# Shaping a minibinder against a bacterial Hpt domain

A lone phenylalanine, set among leucines and acidic residues, marks this binding site on a bacterial Hpt domain-containing protein. Facing it is a 63-residue minibinder made of two helices joined by a loop. All structures and outcomes here are computed predictions, and none has been tested by experiment.

Target sequence: MIGGDISADQVPLIDHEKLDAVKELAEPGDADGFFRDLVELFFSRVPILIGEMVDANAKGDPVAVSKSAHTLKGTAGNLGAIRVMKLAESLETLGRSGSLDTMSQLLSEIESAFVLSKAELENNMTIPM

Starting binder: MTRRERIYNGLLEMRERLEEDLAEVQRELEEDPENARAYRASIGLIREILRYVNRRIRKVAAQ

Structure prediction before any mutation:
């Protein structure tokens, strides 16, 4: 690989070191549900943000895509959902440039990455702590 | 540094980043109301995360 030009599907779905660091912020065994609540919020709200980007792309509004992408990048990064984070970063950069070229492909990729990331996160929390 | 201090500092760092993001999105909403639905979705998400983080900070601080 030359120049750090890596496709998103080569990036891990989850940075487990980062995810574990967030788990450590919770009560032992996640007794008050802090970690579970964050993960469930991510599951419920990321589709809304992706939907906003899809709508903005359909309206030809790359700046609006970049704004939703920025928030998604931050929230995915907080949980170690690094593939979603990297795709959101690409969407943000493309939208800030004012371009819609490849926007639909990136949106398809982040939708797929979210589904896969959700499955891996569910495996990490299938047993309430 | 103790485990409790590491947790507390980690929560404060998370809160600080979220508060910075919230302020930025709120300014952008004021300057670009045509995209209000997207900005409000972002604001809502950040505020919910902050609610959980602040609840956790209060529990750690009550020690």
């Amino acid at each position: 690989m030359i120049g750090g030009d890596i496709s998103a599907d080569q990036v891990p779905l989850i940075d487990h070191e980062k995810l574990d660091a967030v788990k450590e912020l919770a009560e032992p065994g996640d007794a008050d549900g802090f970690f579970r609540d964050l993960v469930e919020l991510f599951f419920s709200r990321v589709p809304i943000l992706i939907g906003e980007m899809v709508d903005a792309n359909a309206k030809g509004d790359p700046v609006a895509v970049s704004k939703s992408a920025h928030t998604l990048k931050g929230t995915a990064g907080n949980l170690g959902a690094i593939r979603v984070m990297k795709l959101a970063e690409s969407l943000e950069t493309l939208g800030r440039s004012g371009s819609l070229d490849t926007m639909s492909q990136l949106l398809s990729e982040i939708e797929s990455a979210f589904v896969l990331s959700k499955a891996e996160l569910e495996n990490n929390m299938t047993i309430p702590m | 540094m103790t485990r409790r201090e590491r947790i507390y500092n980690g929560l404060l760092e998370m809160r600080e980043r979220l508060e910075e993001d919230l302020a930025e999105v709120q300014r952008e909403l004021e300057e670009d109301p045509e995209n209000a639905r997207a900005y409000r979705a972002s604001i809502g998400l950040i505020r919910e995360i902050l609610r959980y983080v602040n609840r956790r900070i209060r529990k750690v601080a009550a020690q």

Substitutions always refer to the binder, and each step is made on, and compared with, the best design so far.

## Step 1: I49Q and R56Q

Q: What do I49Q and R56Q, two glutamines in the second helix, do together?

A: Predicted binding is essentially unchanged, and the starting design stays. Binder R56 hydrogen-bonds to the backbone of target L25 and A26, forms a salt bridge with target E27, and rests against target A26, E27 and F34. Glutamine keeps only the F34 contact. Binder Q49 touches target L41 as isoleucine does, and binder K59 gains a salt bridge to target D30.

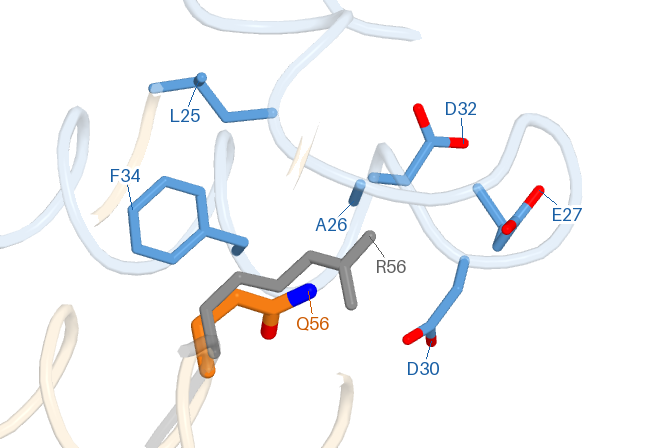
R56Q near target L25, A26, E27 and F34, with the old side chain gray, the new one orange and target residues blue. Here and below, any dashes link polar atoms that lie close in one sampled model; the text follows the consensus of the predictions, so the two can differ.

## Step 2: N35K and R56K

Q: How does the binder fare with N35K in the loop and R56K in the second helix?

A: It is predicted to bind far more weakly, so neither is kept. Binder K35 trades contact with target A64 for a salt bridge to target D61. Binder K56 pairs with target D30 and still touches target F34, but lacks arginine's backbone hydrogen bonds. Packing on target L41 also thins. The new salt bridges apparently fail to compensate, though neither substitution can be blamed alone.

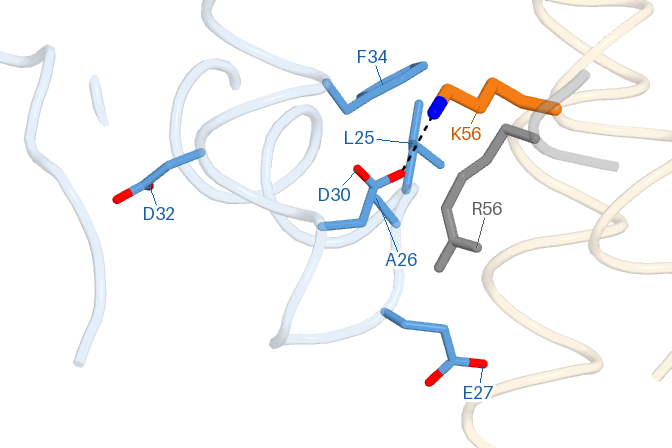
R56K with target L25, A26, E27, D30 and F34.

## Step 3: R37K and R56Y

Q: What follows from R37K and R56Y, at opposite ends of the second helix?

A: The pair is predicted to destabilize the complex greatly and is dropped. Binder K37 stays against target E52 but loses arginine's salt bridges to target E52 and D55. Binder Y56 lies against target F34 and hydrogen-bonds to its backbone, giving up the links to target L25, A26 and E27. Either loss could matter.

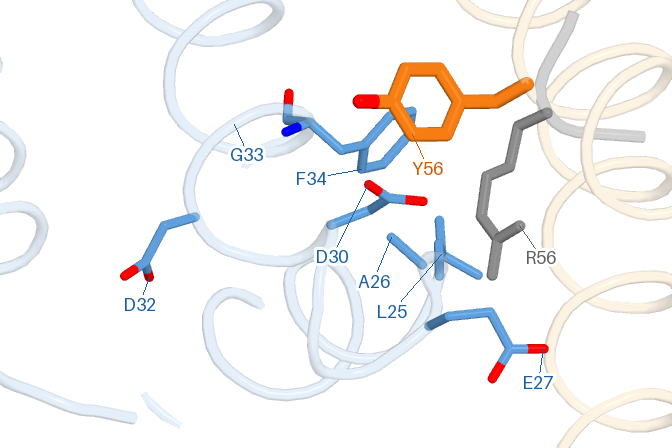
R56Y beside target L25, A26, E27 and F34.

## Step 4: I7W

Q: What is the effect of I7W, early in the first helix?

A: It is predicted to be highly damaging, and isoleucine stays. Binder I7 rests on target L25, whereas the tryptophan variant cannot be placed reliably on the target. The double ring may be too bulky here, but there are no dependable contacts to confirm this.

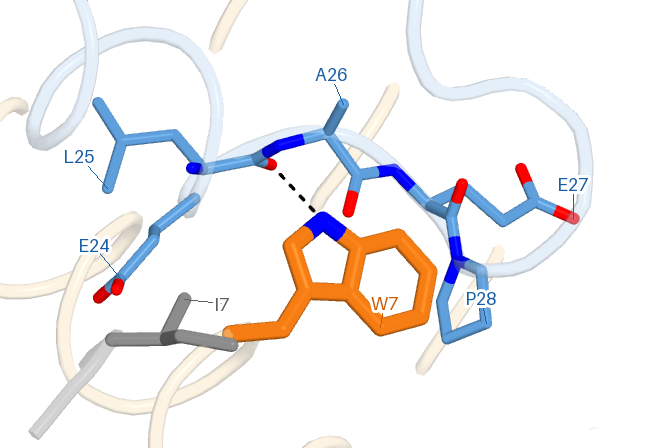
I7W with target E24, L25, A26, E27 and P28.

## Step 5: R56M

Q: How does R56M behave as a single substitution?

A: Predicted binding is sharply reduced, so arginine remains. Methionine still reaches target F34, but cannot reproduce the hydrogen bonds to the target backbone or the salt bridge to target E27. This suggests that arginine's polar tip supplies something that a long nonpolar chain cannot.

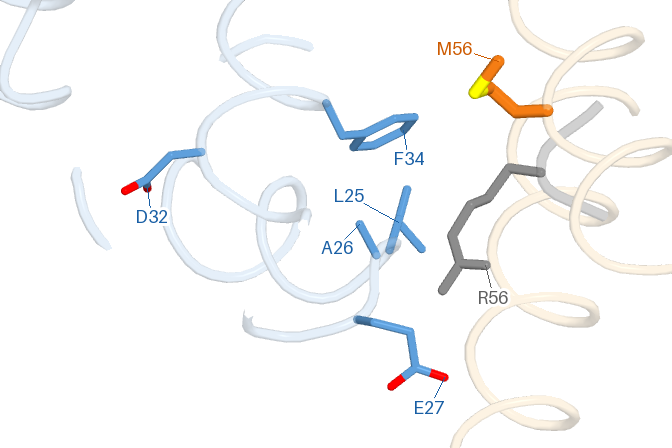
R56M near target L25, A26, E27 and F34.

## Step 6: Y52H

Q: What happens when Y52H puts a smaller ring in the second helix?

A: The variant is a better predicted binder and becomes the best design so far. Tyrosine contacts target F34, D37, L38 and L41, while histidine keeps only F34 and D37. Binder L45 also loses touch with target L41. These contacts do not explain the gain, although tyrosine may be a little large for the spot.

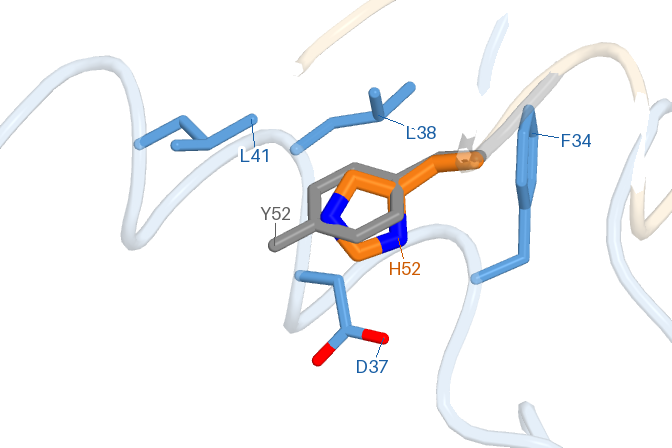
Y52H among target F34, D37, L38 and L41.

## Step 7: L45N

Q: What does L45N do in the middle of the second helix?

A: It is predicted to destabilize the complex severely and is discarded. Binder L45 lies against target R45 and T75, whereas asparagine only grazes target L41. The binder shifts, and its E28 loses a salt bridge to target K67. A short polar side chain probably cannot provide the packing that seats this helix.

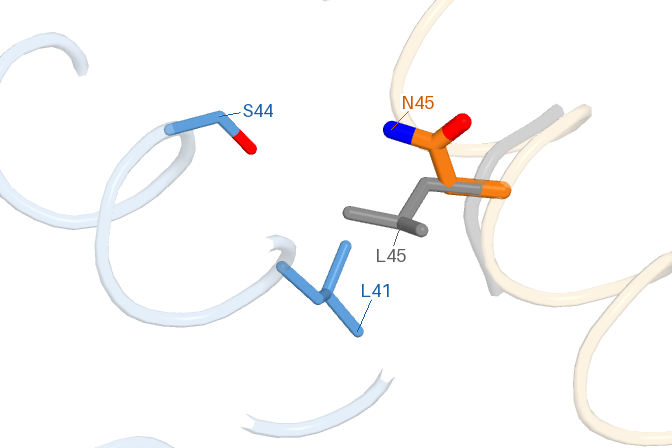
L45N near target L41 and S44, with the old binder laid onto the new pose.

## Step 8: A38L

Q: How does A38L, near the start of the second helix, affect the design?

A: Predicted binding is improved, and A38L joins Y52H in the best design so far. Alanine only brushes target E52 and S68, while leucine settles against both and reaches target M53 and A64. The larger nonpolar side chain seems to fill unused space. Elsewhere, binder D21 and N35 gain hydrogen bonds to target H70 and D61, respectively, and binder S42 loses its bond to target T71.

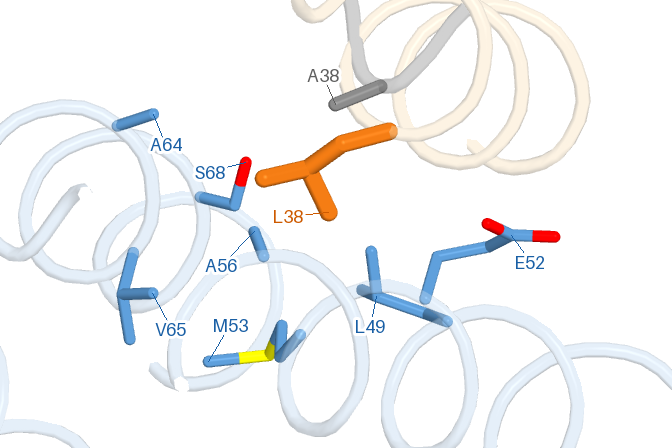
A38L with target E52, M53, A64 and S68.

## Step 9: I7Y

Q: What comes of I7Y in the first helix?

A: This variant is predicted to bind more weakly and is set aside. Tyrosine touches target L25 as isoleucine does, but binder L11 loses its contact there. Binder R56 also loses its hydrogen bond to the target L25 backbone and its packing on target A26. The ring appears to disturb its neighbours, in keeping with the tryptophan result.

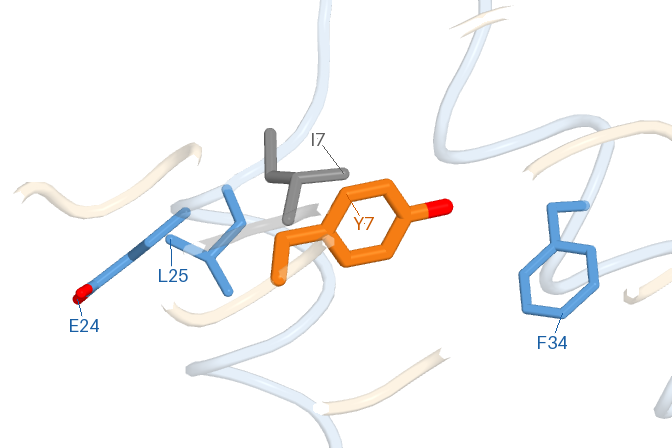
I7Y beside target E24, L25 and F34.

## Step 10: I49Q and H52I

Q: What about I49Q and H52I, roughly a turn apart in the second helix?

A: Together they are predicted to be advantageous, and both enter the best design so far. Binder I49 makes only glancing contacts, whereas Q49 leans on target L41 and hydrogen-bonds to target T75 and N78. Binder I52 gives up the hydrogen bond that histidine by now makes to target D37, but adds target L38 to its contacts with F34, D37 and L41. An amide plausibly suits the polar patch and isoleucine the nonpolar one, though their contributions cannot be separated.

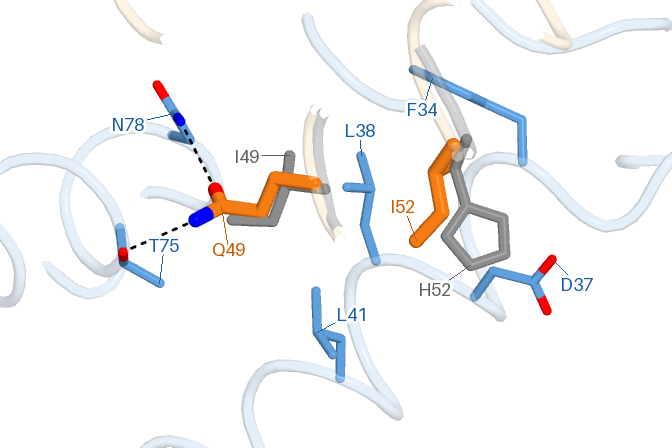
H52I and I49Q with target F34, D37, L38, L41, T75 and N78.

## Step 11: R56L

Q: How does the updated binder respond to R56L?

A: It becomes a far poorer predicted binder, so arginine is retained. Like methionine, leucine keeps target F34 but loses the polar links to target L25 and E27, again pointing to arginine's tip. Glutamine loses those links too, yet is tolerated in step 1. The accompanying I49Q may have offset the cost, but that is unproven.

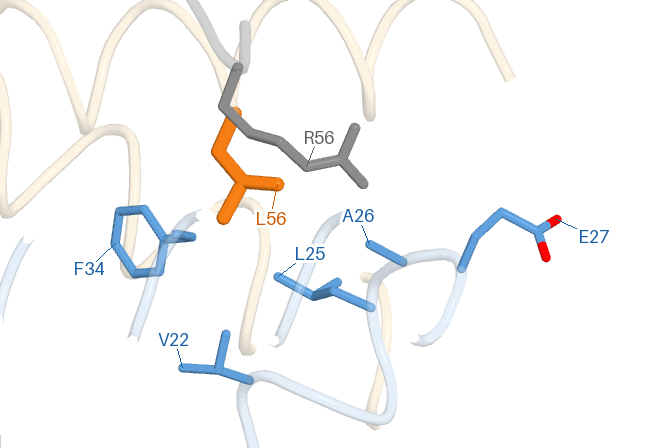
R56L near target L25, A26, E27 and F34.

## Step 12: I7Q

Q: What changes when I7Q brings a polar side chain to the first helix?

A: The substitution is predicted to be tolerated, with no clear gain, and is not carried forward. Glutamine maintains contact with target L25 and adds hydrogen bonds to the backbone of target E24 and A26. Given the aromatic results, shape seems to matter more here than polarity. The new bonds may simply replace bonds to water.

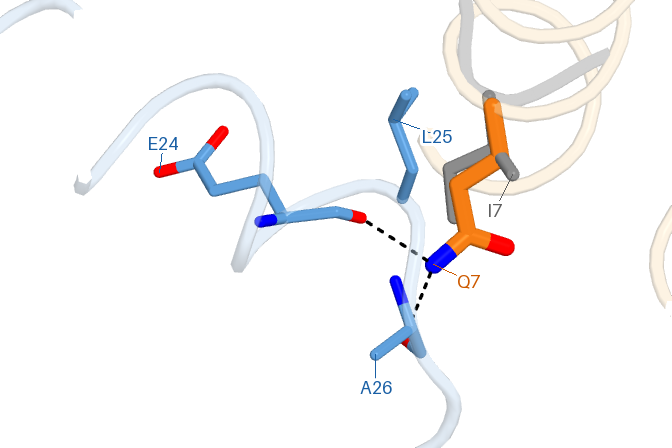
I7Q alongside target E24, L25 and A26.

## Step 13: A41L

Q: What does enlarging a second-helix alanine through A41L do?

A: Predicted binding stays about level, and alanine remains. Leucine extends the existing contact with target L49 to target I48 and E52, while binder I52 loses contact with target L41. The gain and loss may cancel.

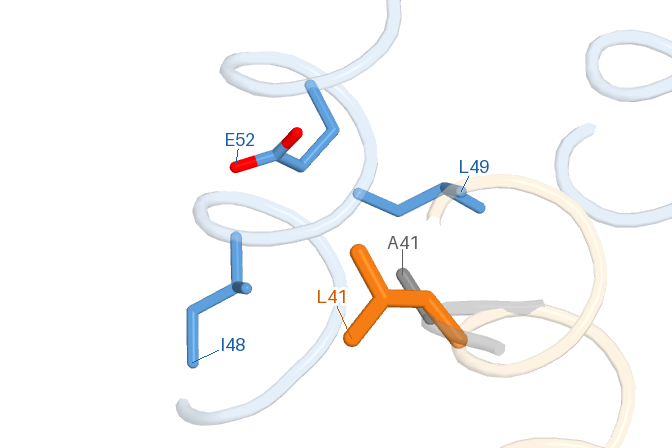
A41L with target I48, L49 and E52.

## Step 14: L11E

Q: What is the result of L11E, which adds a negative charge to the first helix?

A: Predicted binding is reduced, and leucine stays. Binder L11 spans target L25 and F34, while glutamate touches only F34. Placing a charge against these nonpolar residues is probably costly, even though binder R3 gains a salt bridge to target E24.

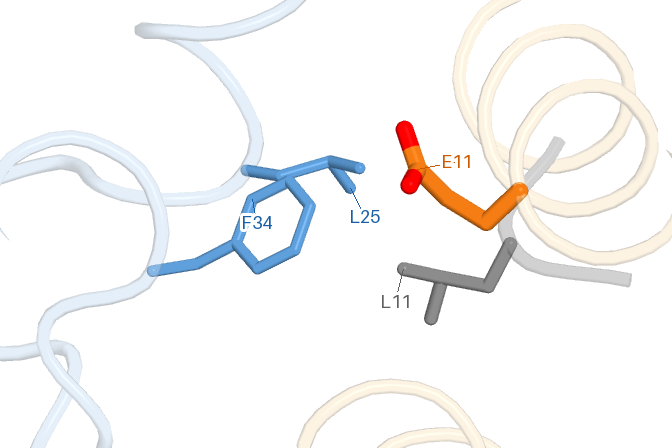
L11E beside target L25 and F34.

## Step 15: L11W and S42D

Q: How do L11W and S42D, one in each helix, work out?

A: They are predicted to be very damaging, and neither is adopted. Beforehand, binder L11 contacts target L25 and F34, and binder S42 sits against target T71. Afterwards, the binder has no trustworthy placement. Crowding by tryptophan or burial of aspartate's charge could be responsible, but the cause remains open.

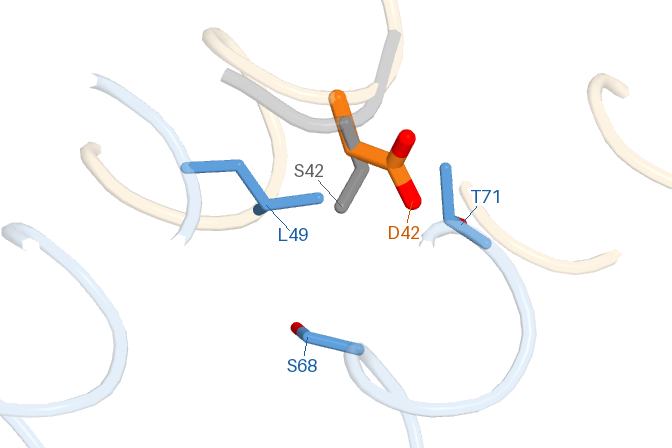
S42D near target L49, S68 and T71, with the variant laid onto the earlier design's pose.

## Step 16: V53M

Q: What does the longer side chain of V53M do in the second helix?

A: It leaves predicted binding much the same, so valine is kept. Valine scarcely reaches target F34, whereas methionine lies against target F34 and L38. Meanwhile, binder M14 loses target L38 and binder I52 loses target L41, suggesting that packing is merely redistributed.

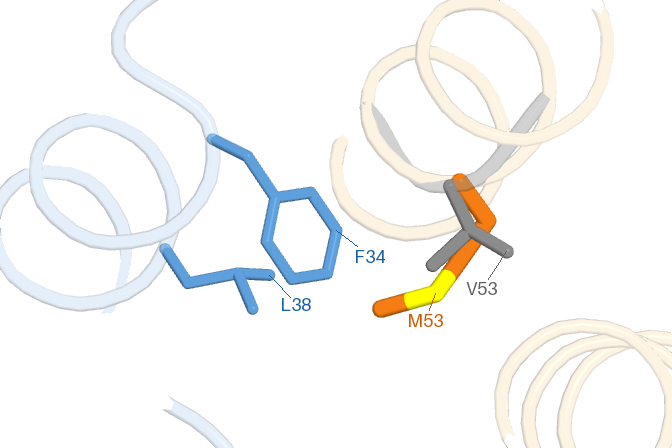
V53M with target F34 and L38.

## Step 17: K59Y

Q: How does K59Y, near the binder's C-terminus, fare?

A: It is predicted to be tolerated without benefit, and lysine stays. Both side chains rest against target D32. Binder R56 loses its salt bridge to target E27, which pairs with binder R3 instead. That particular bridge therefore seems replaceable, at least while binder R56 keeps its hydrogen bond to the target backbone.

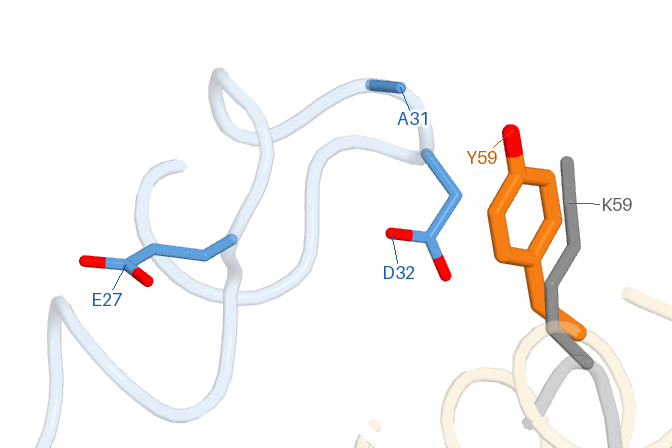
K59Y near target E27, A31 and D32.

## Step 18: D32E and L45K

Q: What happens with D32E in the loop and L45K in the second helix?

A: The variant is predicted to bind much more weakly and is not kept. Binder D32 lies near the like-charged target D61, while its replacement makes no lasting contact. Binder K45 keeps target L41 and hydrogen-bonds to target S44, but leaves target R45 and T75. The binder shifts, and its first helix loses contacts with target F34, K67 and H70. The resemblance to L45N suggests a need for leucine's packing, though D32E may contribute.

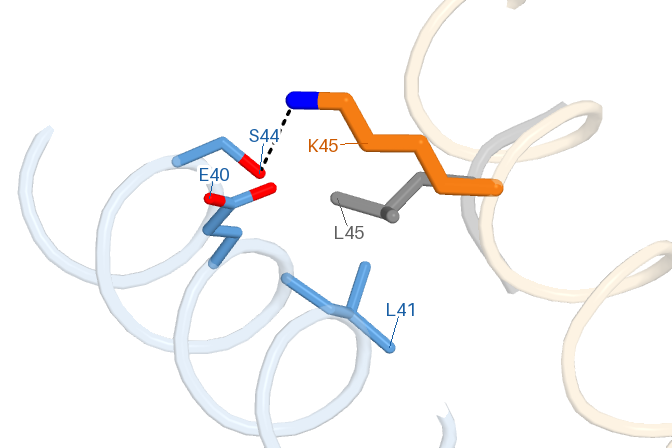
L45K near target E40, L41 and S44, with the old binder laid onto the new pose.

## The resulting design

The best design overall comes from step 10. It carries A38L, I49Q and Y52I, the last reached by way of histidine. It is a far better predicted binder than the start, and its interface is modelled with confidence.

Final binder: MTRRERIYNGLLEMRERLEEDLAEVQRELEEDPENARLYRASIGLIREQLRIVNRRIRKVAAQ

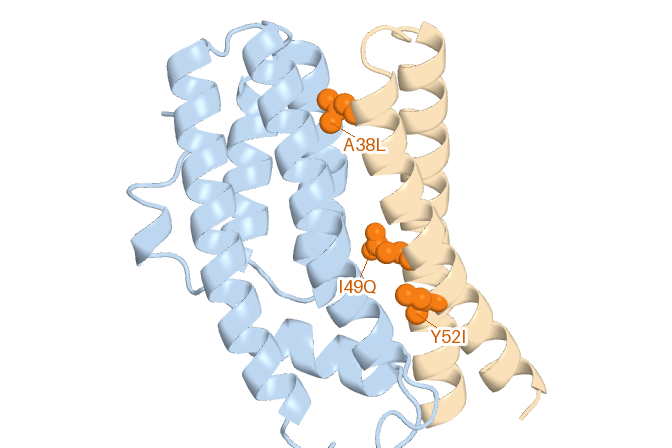
The whole final complex, with the target pale blue, the binder pale orange and side chains that differ from the start as orange spheres.

## What this target wants from a binder

The predictions favor nonpolar, nonaromatic side chains along the binder's second helix: leucine at 38 against target M53 and A64, leucine at 45 against target L41, R45 and T75, and isoleucine at 52 beside target F34 and L38. That isoleucine is favored in combination with glutamine at 49, which hydrogen-bonds to target T75 and N78.

Around target L25 and F34, they favor leucine at binder position 11, isoleucine or glutamine at 7, and arginine at 56, where it can both lie against the phenylalanine and hydrogen-bond to the target backbone.

They disfavor large rings at binder position 7, a negative charge at 11, a polar replacement at 45 and a purely nonpolar one at 56. Extra bulk at 41, 53 or 59 brings no clear predicted gain.